Client: We're starting from a 65-residue minibinder against a fibronectin type III-like domain-containing protein from Enterococcus. The sequence we have may be just one domain of it.
Target sequence: MSYTTFSMSPISIKEKGKNCLKVTTTVSNKGSRDGYEVVQLYIGAQYGRYIRPTKDLVAYKKVFVKSGDSVTVSFELTNKDFKYYDEEFNEIIDDGAYWIMVGNDSSQALTNKEEIEVRINE
Starting binder sequence: QSHAKFSPADEAILASIIYYFYLFLRISKGSKKGKNGKERKKREKVRAEILARLLRDLAVFIAQA

Predicted complex (target, then binder):
């Protein structure tokens, strides 16, 4: 748990070439103490051929933010981040809509999200 | 029927941990003895990937604590 108060900007998602997305947020330390924030990136498929978690952690970054400062945090998502496994442990990816969600331990997780469309063979 | 309430952040990371832990148990049970070298190699690779995801999720969970 951090001993200060953090806030996050709404995420921004931009295409960085084919099959690569850049997800960006800004973390601000609104408290009076320096501290760390663990920024977590989840995906949630709205459709799945097989059982998978509704929130799949695909990346995280731990950032140090001085009191009164802000830090920009970015993640890159590629096709491999959307994979999961069928019942024979073959790697598969479902086309369709996904939620991209950013969370932290200050409980602003999963409301900071955007919807994207994934089309692997298109 | 009982239920427990978790913070949204706790629920997300725990769901991911439970999923990968269950996958790890399933693939480890089936990979005890391989009769096909190609099939065994595939399962070993997937098991290693699942374990890596599980360990990463656990590291994140600990970092939040």
């Amino acid at each position: 748990m951090s001993y200060t108060t953090f806030s996050m900007s709404p995420i921004s998602i931009k295409e960085k070439g084919k099959n690569c997305l850049k997800v960006t947020t800004t973390v601000s330390n609104k408290g009076s103490r320096d501290g760390y924030e663990v920024v977590q990136l989840y995906i949630g498929a709205q459709y799945g051929r097989y059982i998978r978690p509704t929130k799949d952690l695909v990346a995280y970054k731990k950032v140090f933010v001085k009191s009164g400062d802000s830090v920009t945090v970015s993640f890159e998502l590629t096709n491999k981040d959307f994979k999961y496994y069928d019942e024979e442990f073959n790697e598969i990816i479902d086309d369709g809509a996904y939620w991209i969600m950013v969370g932290n331990d200050s409980s602003q997780a999963l409301t900071n999200k955007e919807e994207i469309e994934v089309r692997i063979n298109e | 029927q009982s239920h427990a309430k978790f913070s949204p952040a706790d629920e997300a990371i725990l769901a991911s941990i439970i999923y990968y832990f269950y996958l790890f148990l399933r693939i480890s049970k089936g990979s005890k003895k391989g009769k096909n070298g190609k099939e065994r190699k595939k399962r070993e690779k997937v098991r290693a990937e699942i374990l890596a995801r599980l360990l990463r999720d656990l590291a994140v969970f600990i970092a939040q604590a």
How does this design sit on the target?

Consultant: One caution first: the structures and binding outcomes we discuss all come from a structure prediction model, and none has been measured. In the model, two binder helices cover target strands and nearby loops. On helix 1, Y19 rests on target I51, R52 and P53, Y20 hydrogen-bonds to target D56, and L23, R26 and I27 gather around target F89. On helix 2, E49 forms a salt bridge with target K83, R53 forms one with target D56, and R56 hydrogen-bonds to the backbone of target L57 and V58. Near the end of that helix, V60 and Q64 reach target Q40.

Client: The first step is L23S, in the middle of helix 1. L23 lies against target F89. What does a small polar residue do there?

Consultant: Predicted binding is unchanged, so L23 stays in the working design. S23 only grazes F89, and binder R53 loses its hydrogen bond to the L57 backbone. Neighbors R26 and I27 still cover F89, which may be why the loss is tolerated.

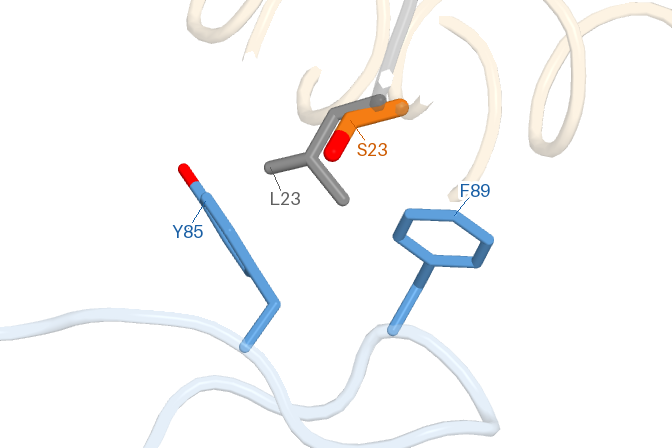
L23S on the binder, with the old side chain in gray, the new one in orange and target residues Y85 and F89 in blue. The close-ups each come from a single predicted structure, whose polar contacts are dashed; the discussion ignores those that don't recur across predictions.

Client: Next is Y20H, also on helix 1. It replaces the tyrosine that hydrogen-bonds to target D56.

Consultant: The model scarcely separates the two versions, and the working design keeps Y20. H20 has only a marginal contact with D56, while binder P8 picks up a contact with target A109. That new contact may offset some of the loss, though the contacts don't settle it.

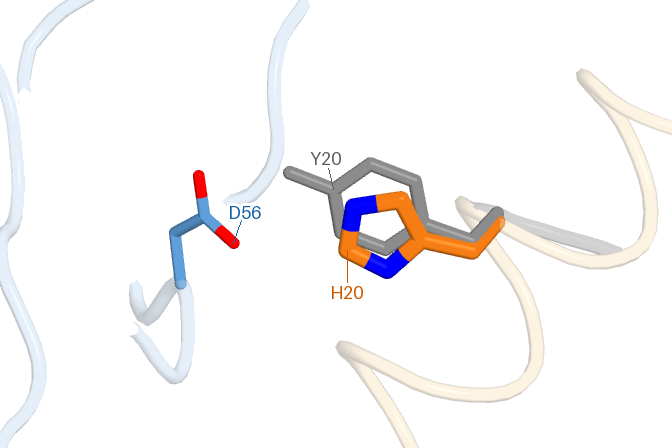
Y20H on the binder, shown beside target residue D56.

Client: Then Q64L, near the end of helix 2. Q64 hydrogen-bonds to target Q40 and lies against target D105. Does it need to be polar?

Consultant: Apparently not: the edit is predicted to be tolerated, with no gain, so Q64 remains. L64 still touches both Q40 and D105, but without the hydrogen bond. Contact through bulk probably makes up for the lost polarity.

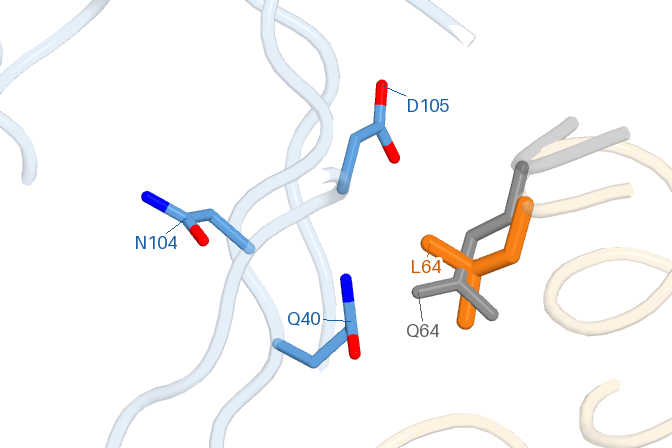
Q64L on the binder, with target residues Q40, N104 and D105.

Client: The following step joins three edits, Y20M + A59H + Q64D. Y20 and Q64 have the contacts we've covered, and A59 on helix 2 just reaches target Y60.

Consultant: This combination is predicted to destabilize the complex, and none of it is carried forward. M20 has no steady target contact, H59 gains nothing over alanine, and D64 is left with marginal contacts to V38, Q40 and N104. Binder I50 also loses its contact with target Y85. A negative charge at 64, close to target D105, may be unwelcome, but the three edits can't be separated.

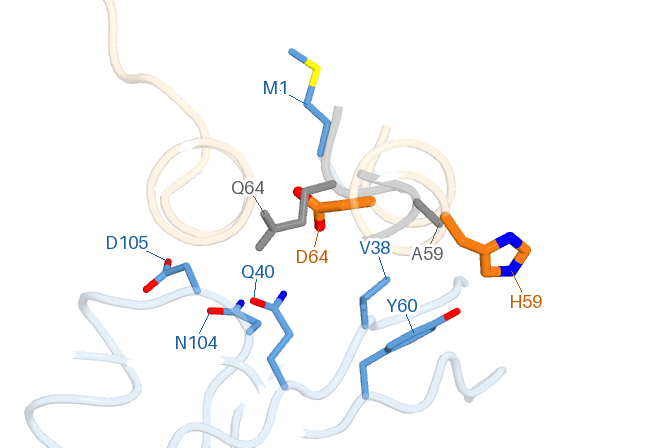
Q64D and A59H on the binder, with target residues M1, V38, Q40, Y60, N104 and D105.

Client: Now Y19F on helix 1, which removes only the hydroxyl from the ring resting on target I51, R52 and P53.

Consultant: Predicted binding is improved, and F19 enters the working design. The ring keeps all three neighbors. Elsewhere, binder R53 trades its hydrogen bond to the L57 backbone for one to the K83 backbone. The tyrosine hydroxyl had no recorded hydrogen bond to the target, so a less polar ring may simply suit this patch better.

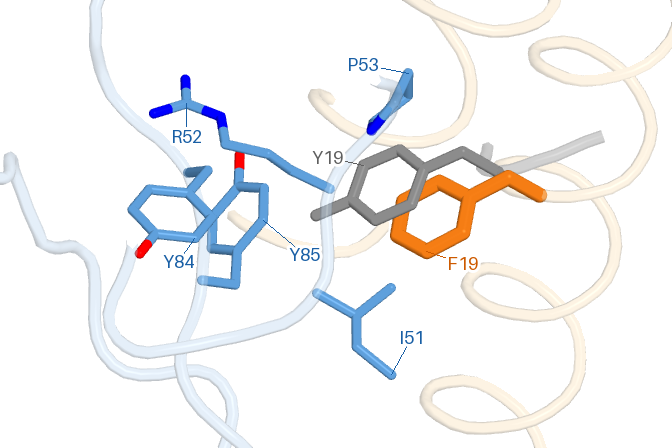
Y19F on the binder, with target residues I51, R52, P53, Y84 and Y85.

Client: With F19 in place, the next edit is R56F on helix 2. R56 hydrogen-bonds to the backbone of target L57 and V58 and lies along L57, V58 and Y60. Would an aromatic ring do as well?

Consultant: No, the edited version is less likely to bind, by the model, and R56 stays. F56 covers L57, V58, A59 and Y60, so it has plenty of contact, but both hydrogen bonds are gone. Their loss is the likeliest reason, although binder S16 and I50 also lose contacts with P53 and Y85.

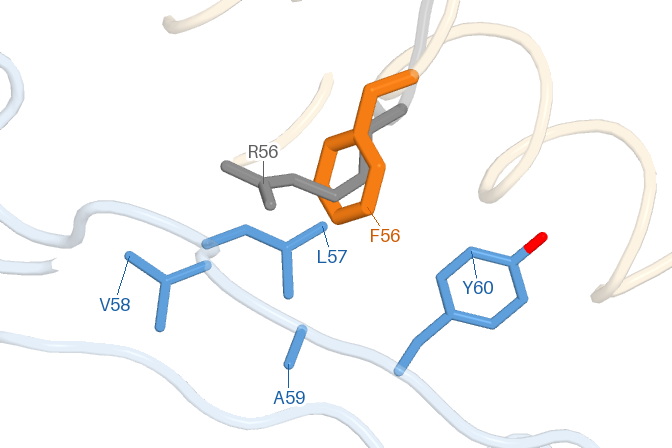
R56F on the binder, with target residues L57, V58, A59 and Y60.

Client: Then A9V, in the loop before helix 1. A9 touches target D105, and its own backbone hydrogen-bonds to target S106.

Consultant: This edit is predicted to be advantageous, and V9 joins F19 in the working design. The contacts don't explain it, because V9 has no steady contact with the target and the backbone hydrogen bond disappears. The benefit may arise within the binder, but that is a guess.

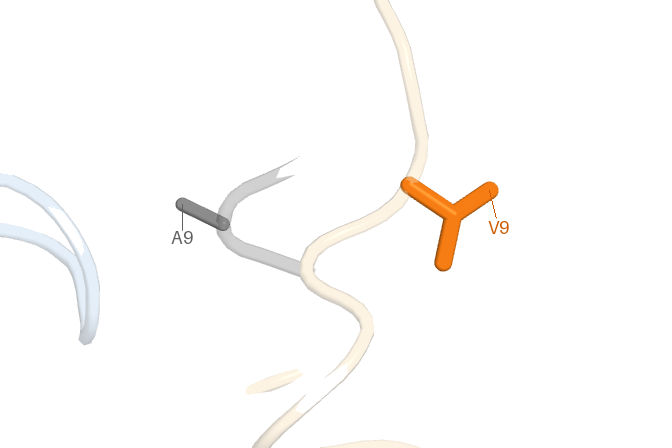
A9V on the binder, with the old binder laid onto the new pose and no target residue close enough to be drawn.

Client: Another triple follows: S16N + D57N + Q64N. S16 on helix 1 touches target P53, D57 on helix 2 just meets target L57, and Q64 hydrogen-bonds to target Q40.

Consultant: Together they are predicted to stabilize the complex, so all three asparagines are carried forward. N16 keeps P53 and adds a hydrogen bond to the backbone of target K55. N57 settles more firmly against L57, while N64 loses its hydrogen bond and only grazes V38, Q40 and N104. The new bond from N16 is a plausible contributor, but no step tests these edits singly.

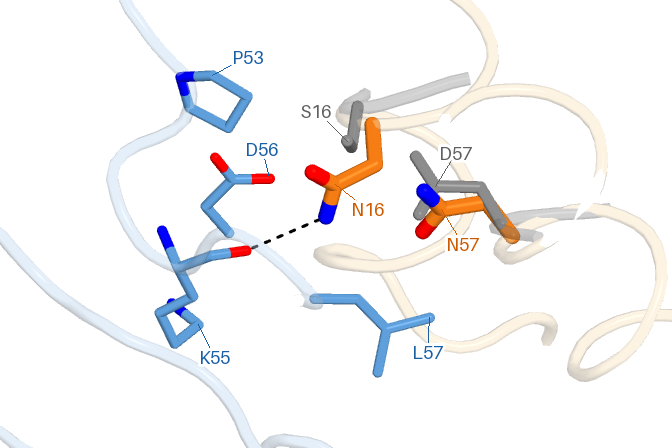
S16N and D57N on the binder, with target residues P53, K55, D56 and L57.

Client: From that version, I27V trims a helix 1 side chain that lies against target F89.

Consultant: There is no real change in the prediction, so I27 stays. V27 still meets F89, and binder K42 gains a hydrogen bond to the backbone of target E88. Valine is smaller but just as greasy in character, which probably explains the tolerance.

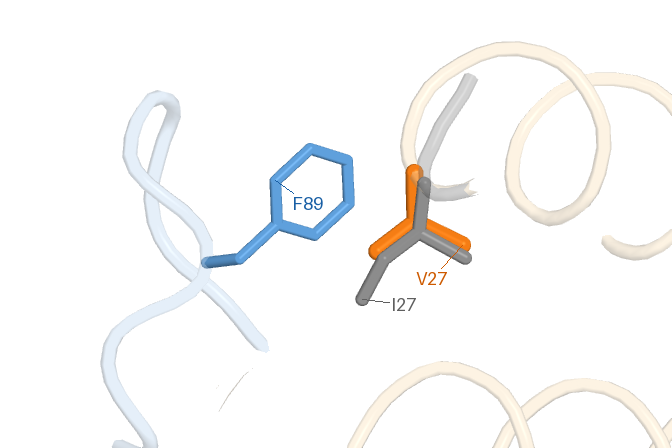
I27V on the binder, shown beside target residue F89.

Client: Position 23 comes up again, this time as L23Q. The leucine still rests on F89.

Consultant: The model rates the edit as neutral, and L23 is kept. Q23 hardly reaches F89, and I50 loses its contact with Y85. As with serine, the weaker contact doesn't register as a loss, perhaps because other binder residues still cover F89.

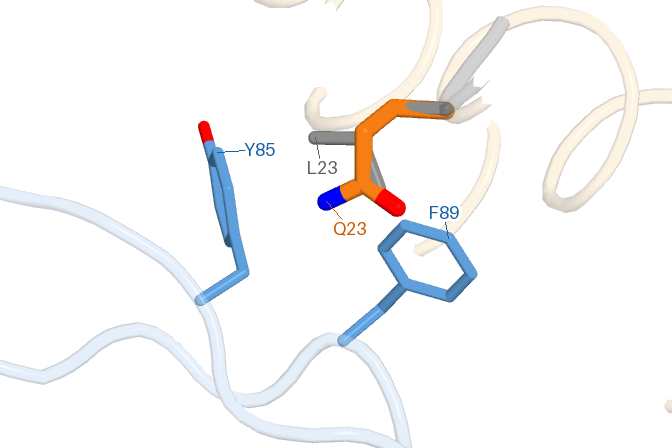
L23Q on the binder, with target residues Y85 and F89.

Client: The next step is H3Y + E49Q + R56W. H3 sits in the leading loop without a steady target contact. E49 has its salt bridge with K83 and a hydrogen bond to Y85, though it also lies near the like-charged E91. R56 holds the L57 and V58 backbone.

Consultant: Predicted binding is reduced, and the working design is left as it was. Y3 still finds no target contact. Q49 keeps the bond to Y85 but not the salt bridge, and W56 touches V58, A59 and Y60 without the backbone hydrogen bonds. Binder K45 also loses its salt bridge with target E91. The result fits the one for R56F, but E49Q may share the blame.

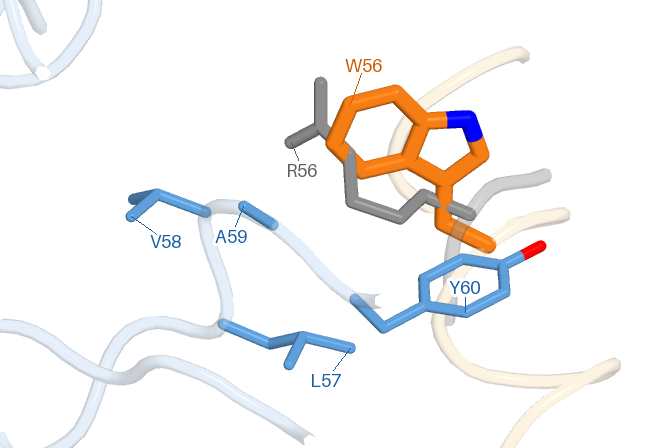
R56W on the binder, with target residues L57, V58, A59 and Y60.

Client: Then S2Y + D10H + R53W. S2 has no steady contact. D10, in the loop before helix 1, hydrogen-bonds to target S106 despite lying near D105. R53 on helix 2 hydrogen-bonds to the K83 backbone and lies against Y85.

Consultant: This combination is predicted to be severely damaging, and it is set aside. Y2 stays out of contact, H10 loses every steady contact D10 had, and W53 touches D56 but gives up K83 and Y85. F19 and Y20 lose contacts too. Losing polar anchors at both 10 and 53 is a reasonable suspicion, but this step can't apportion the damage.

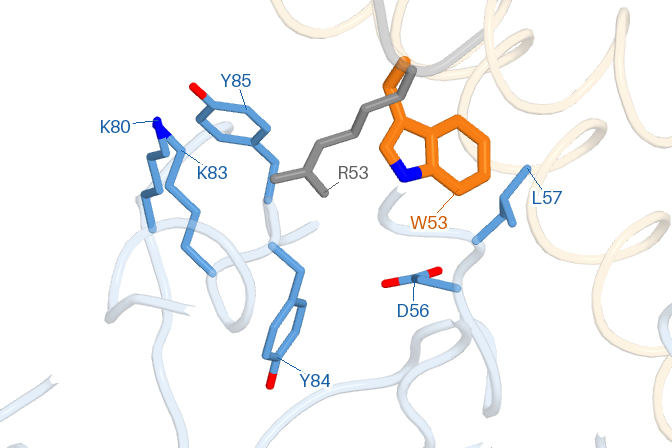
R53W on the binder, with target residues D56, L57, K80, K83, Y84 and Y85.

Client: L23Q returns with two loop edits, Q1N + S2P + L23Q. Neither Q1 nor S2 has a steady target contact, and L23 still lies on F89.

Consultant: Predicted binding is unchanged, so the three original residues remain. N1 and P2 make no steady contact, Q23 again only skims F89, and I50 again loses Y85. R53 also ends up near the like-charged K83. Residues 1 and 2 lie off the interface, so little effect from them is unsurprising.

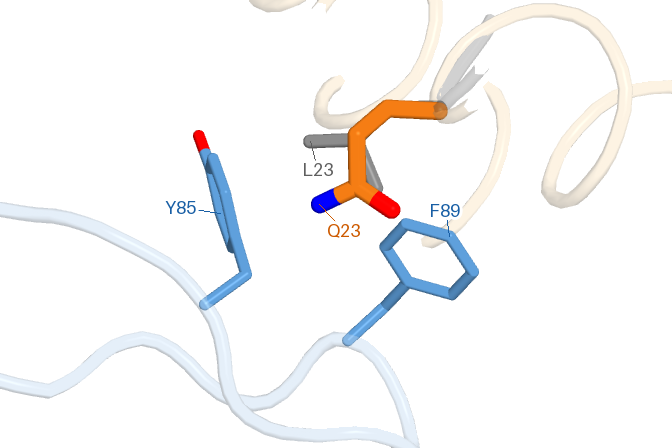
L23Q on the binder, from the step that also carries Q1N and S2P, with target residues Y85 and F89.

Client: What about R43L, early in helix 2, where the arginine only just reaches target F89?

Consultant: It is predicted to be tolerated, no more, and R43 stays. L43 has the same marginal contact with F89. The arginine's charge had no recorded partner on the target, so removing it probably costs little.

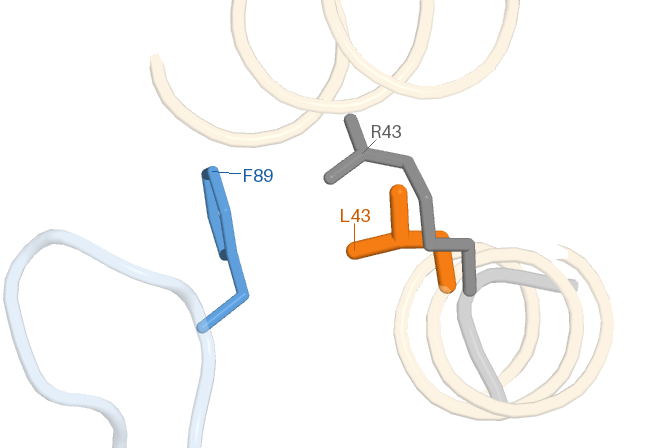
R43L on the binder, shown beside target residue F89.

Client: H3N now tests position 3 alone. The histidine had no steady target contact.

Consultant: The prediction doesn't move, and H3 is retained. N3 is also out of contact, as expected for a residue away from the interface, though R53 again comes near the like-charged K83.

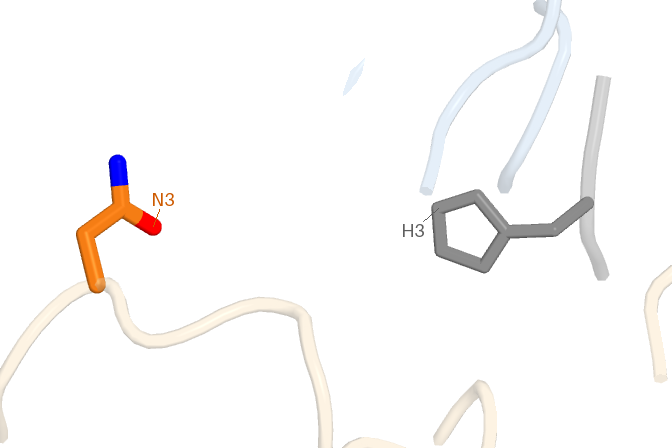
H3N on the binder, with the old binder laid onto the new pose and no target residue close enough to be drawn.

Client: Next, D10N removes the charge that sits near target D105. D10 also hydrogen-bonds to S106, both side chain and backbone.

Consultant: By the model, the two versions are about equally likely to bind, so D10 remains. N10 swaps the S106 bonds for hydrogen bonds to target Q40 and Y42, and rests on D105. One set of polar contacts seems to replace the other, with relief from the like charge as a possible extra.

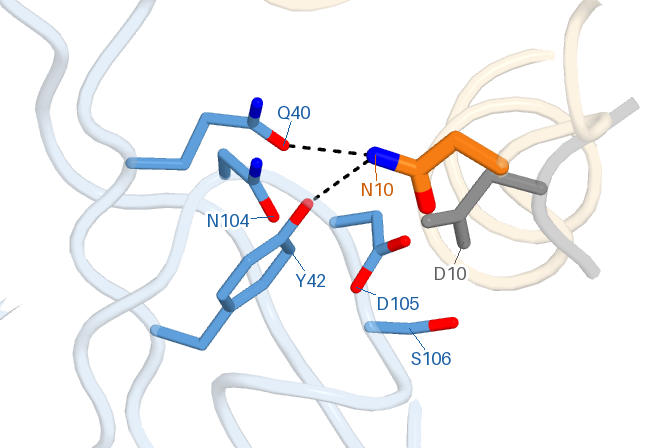
D10N on the binder, with target residues Q40, Y42, N104, D105 and S106.

Client: E11F puts a large aromatic at the start of helix 1, where E11 has no steady target contact.

Consultant: Predicted binding holds level, and E11 is kept. F11 finds no steady contact either, so its added bulk gains nothing visible at the interface.

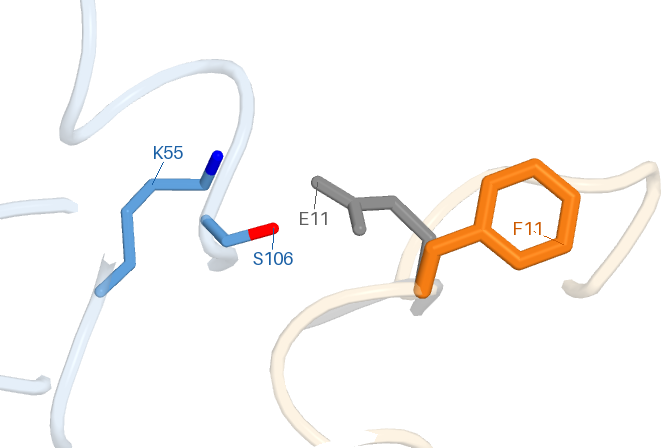
E11F on the binder, with target residues K55 and S106.

Client: And I13L, on helix 1, where the isoleucine lies against target Y42?

Consultant: This one is predicted to be neutral as well, and I13 stays. L13 touches both Y42 and L57, and N64 gains a hydrogen bond to Q40. Against that, Y20 loses D56 and A59 loses Y60. Two greasy side chains of similar size would be expected to behave alike.

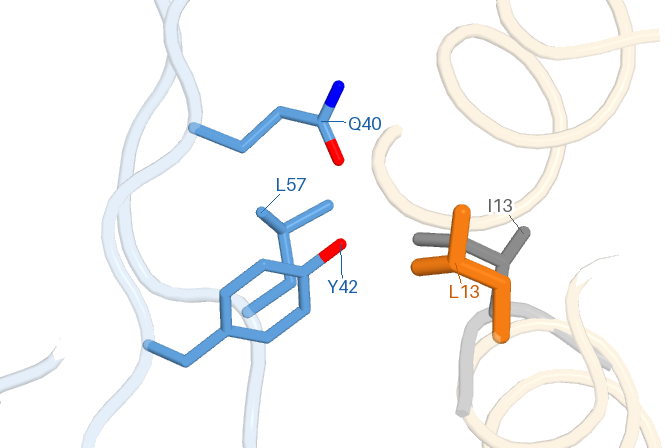
I13L on the binder, with target residues Q40, Y42 and L57.

Client: Where does that leave us?

Consultant: The best design is the one carrying Y19F, A9V, S16N, D57N and Q64N. It is predicted to bind far better than the starting design.
Final binder sequence: QSHAKFSPVDEAILANIIFYFYLFLRISKGSKKGKNGKERKKREKVRAEILARLLRNLAVFIANA

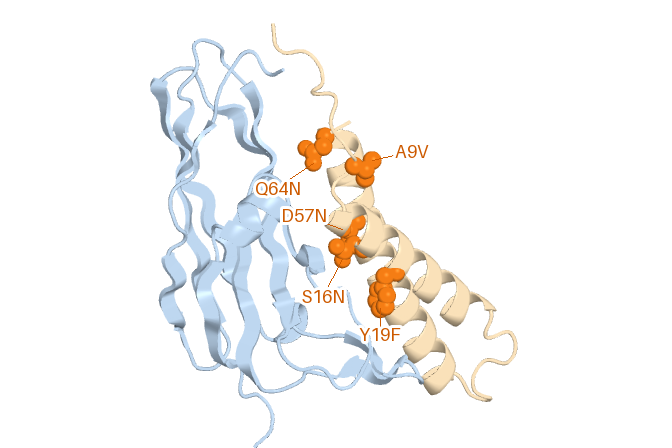
The whole final complex, with the target in pale blue, the binder in pale orange, and the side chains that differ from the start as orange spheres.

Client: So what does this target want from a binder?

Consultant: The predictions favor a greasy aromatic at binder position 19, against target I51, R52 and P53, where phenylalanine does better than tyrosine. At 56 they favor arginine, which can hydrogen-bond to the L57 and V58 backbone. Phenylalanine alone is worse there, and tryptophan appears in a losing combination, so ring contact doesn't seem to replace those bonds.

Keeping E49, opposite K83, and R53, which reaches the K83 backbone, is prudent, although their replacements were tried only alongside other edits. Position 10 accepts aspartate or asparagine, both able to hydrogen-bond there; histidine appears only in the severely damaging trio. Asparagine at 16 is promising for its bond to the K55 backbone, but its benefit is not isolated from 57 and 64.

Around F89, the demands are looser. Valine serves as well as isoleucine at 27, and 23 tolerates serine or glutamine. Position 13 takes either isoleucine or leucine against Y42. Position 20 accepts histidine, while methionine is untested alone. Position 64 tolerates leucine, and asparagine there belongs to a winning trio; aspartate, near D105, belongs to a losing one and is best avoided until tested by itself.

Valine at 9 is favored for reasons the contacts don't show. Changes at 3 and 11, which lie off the interface, bring no predicted gain.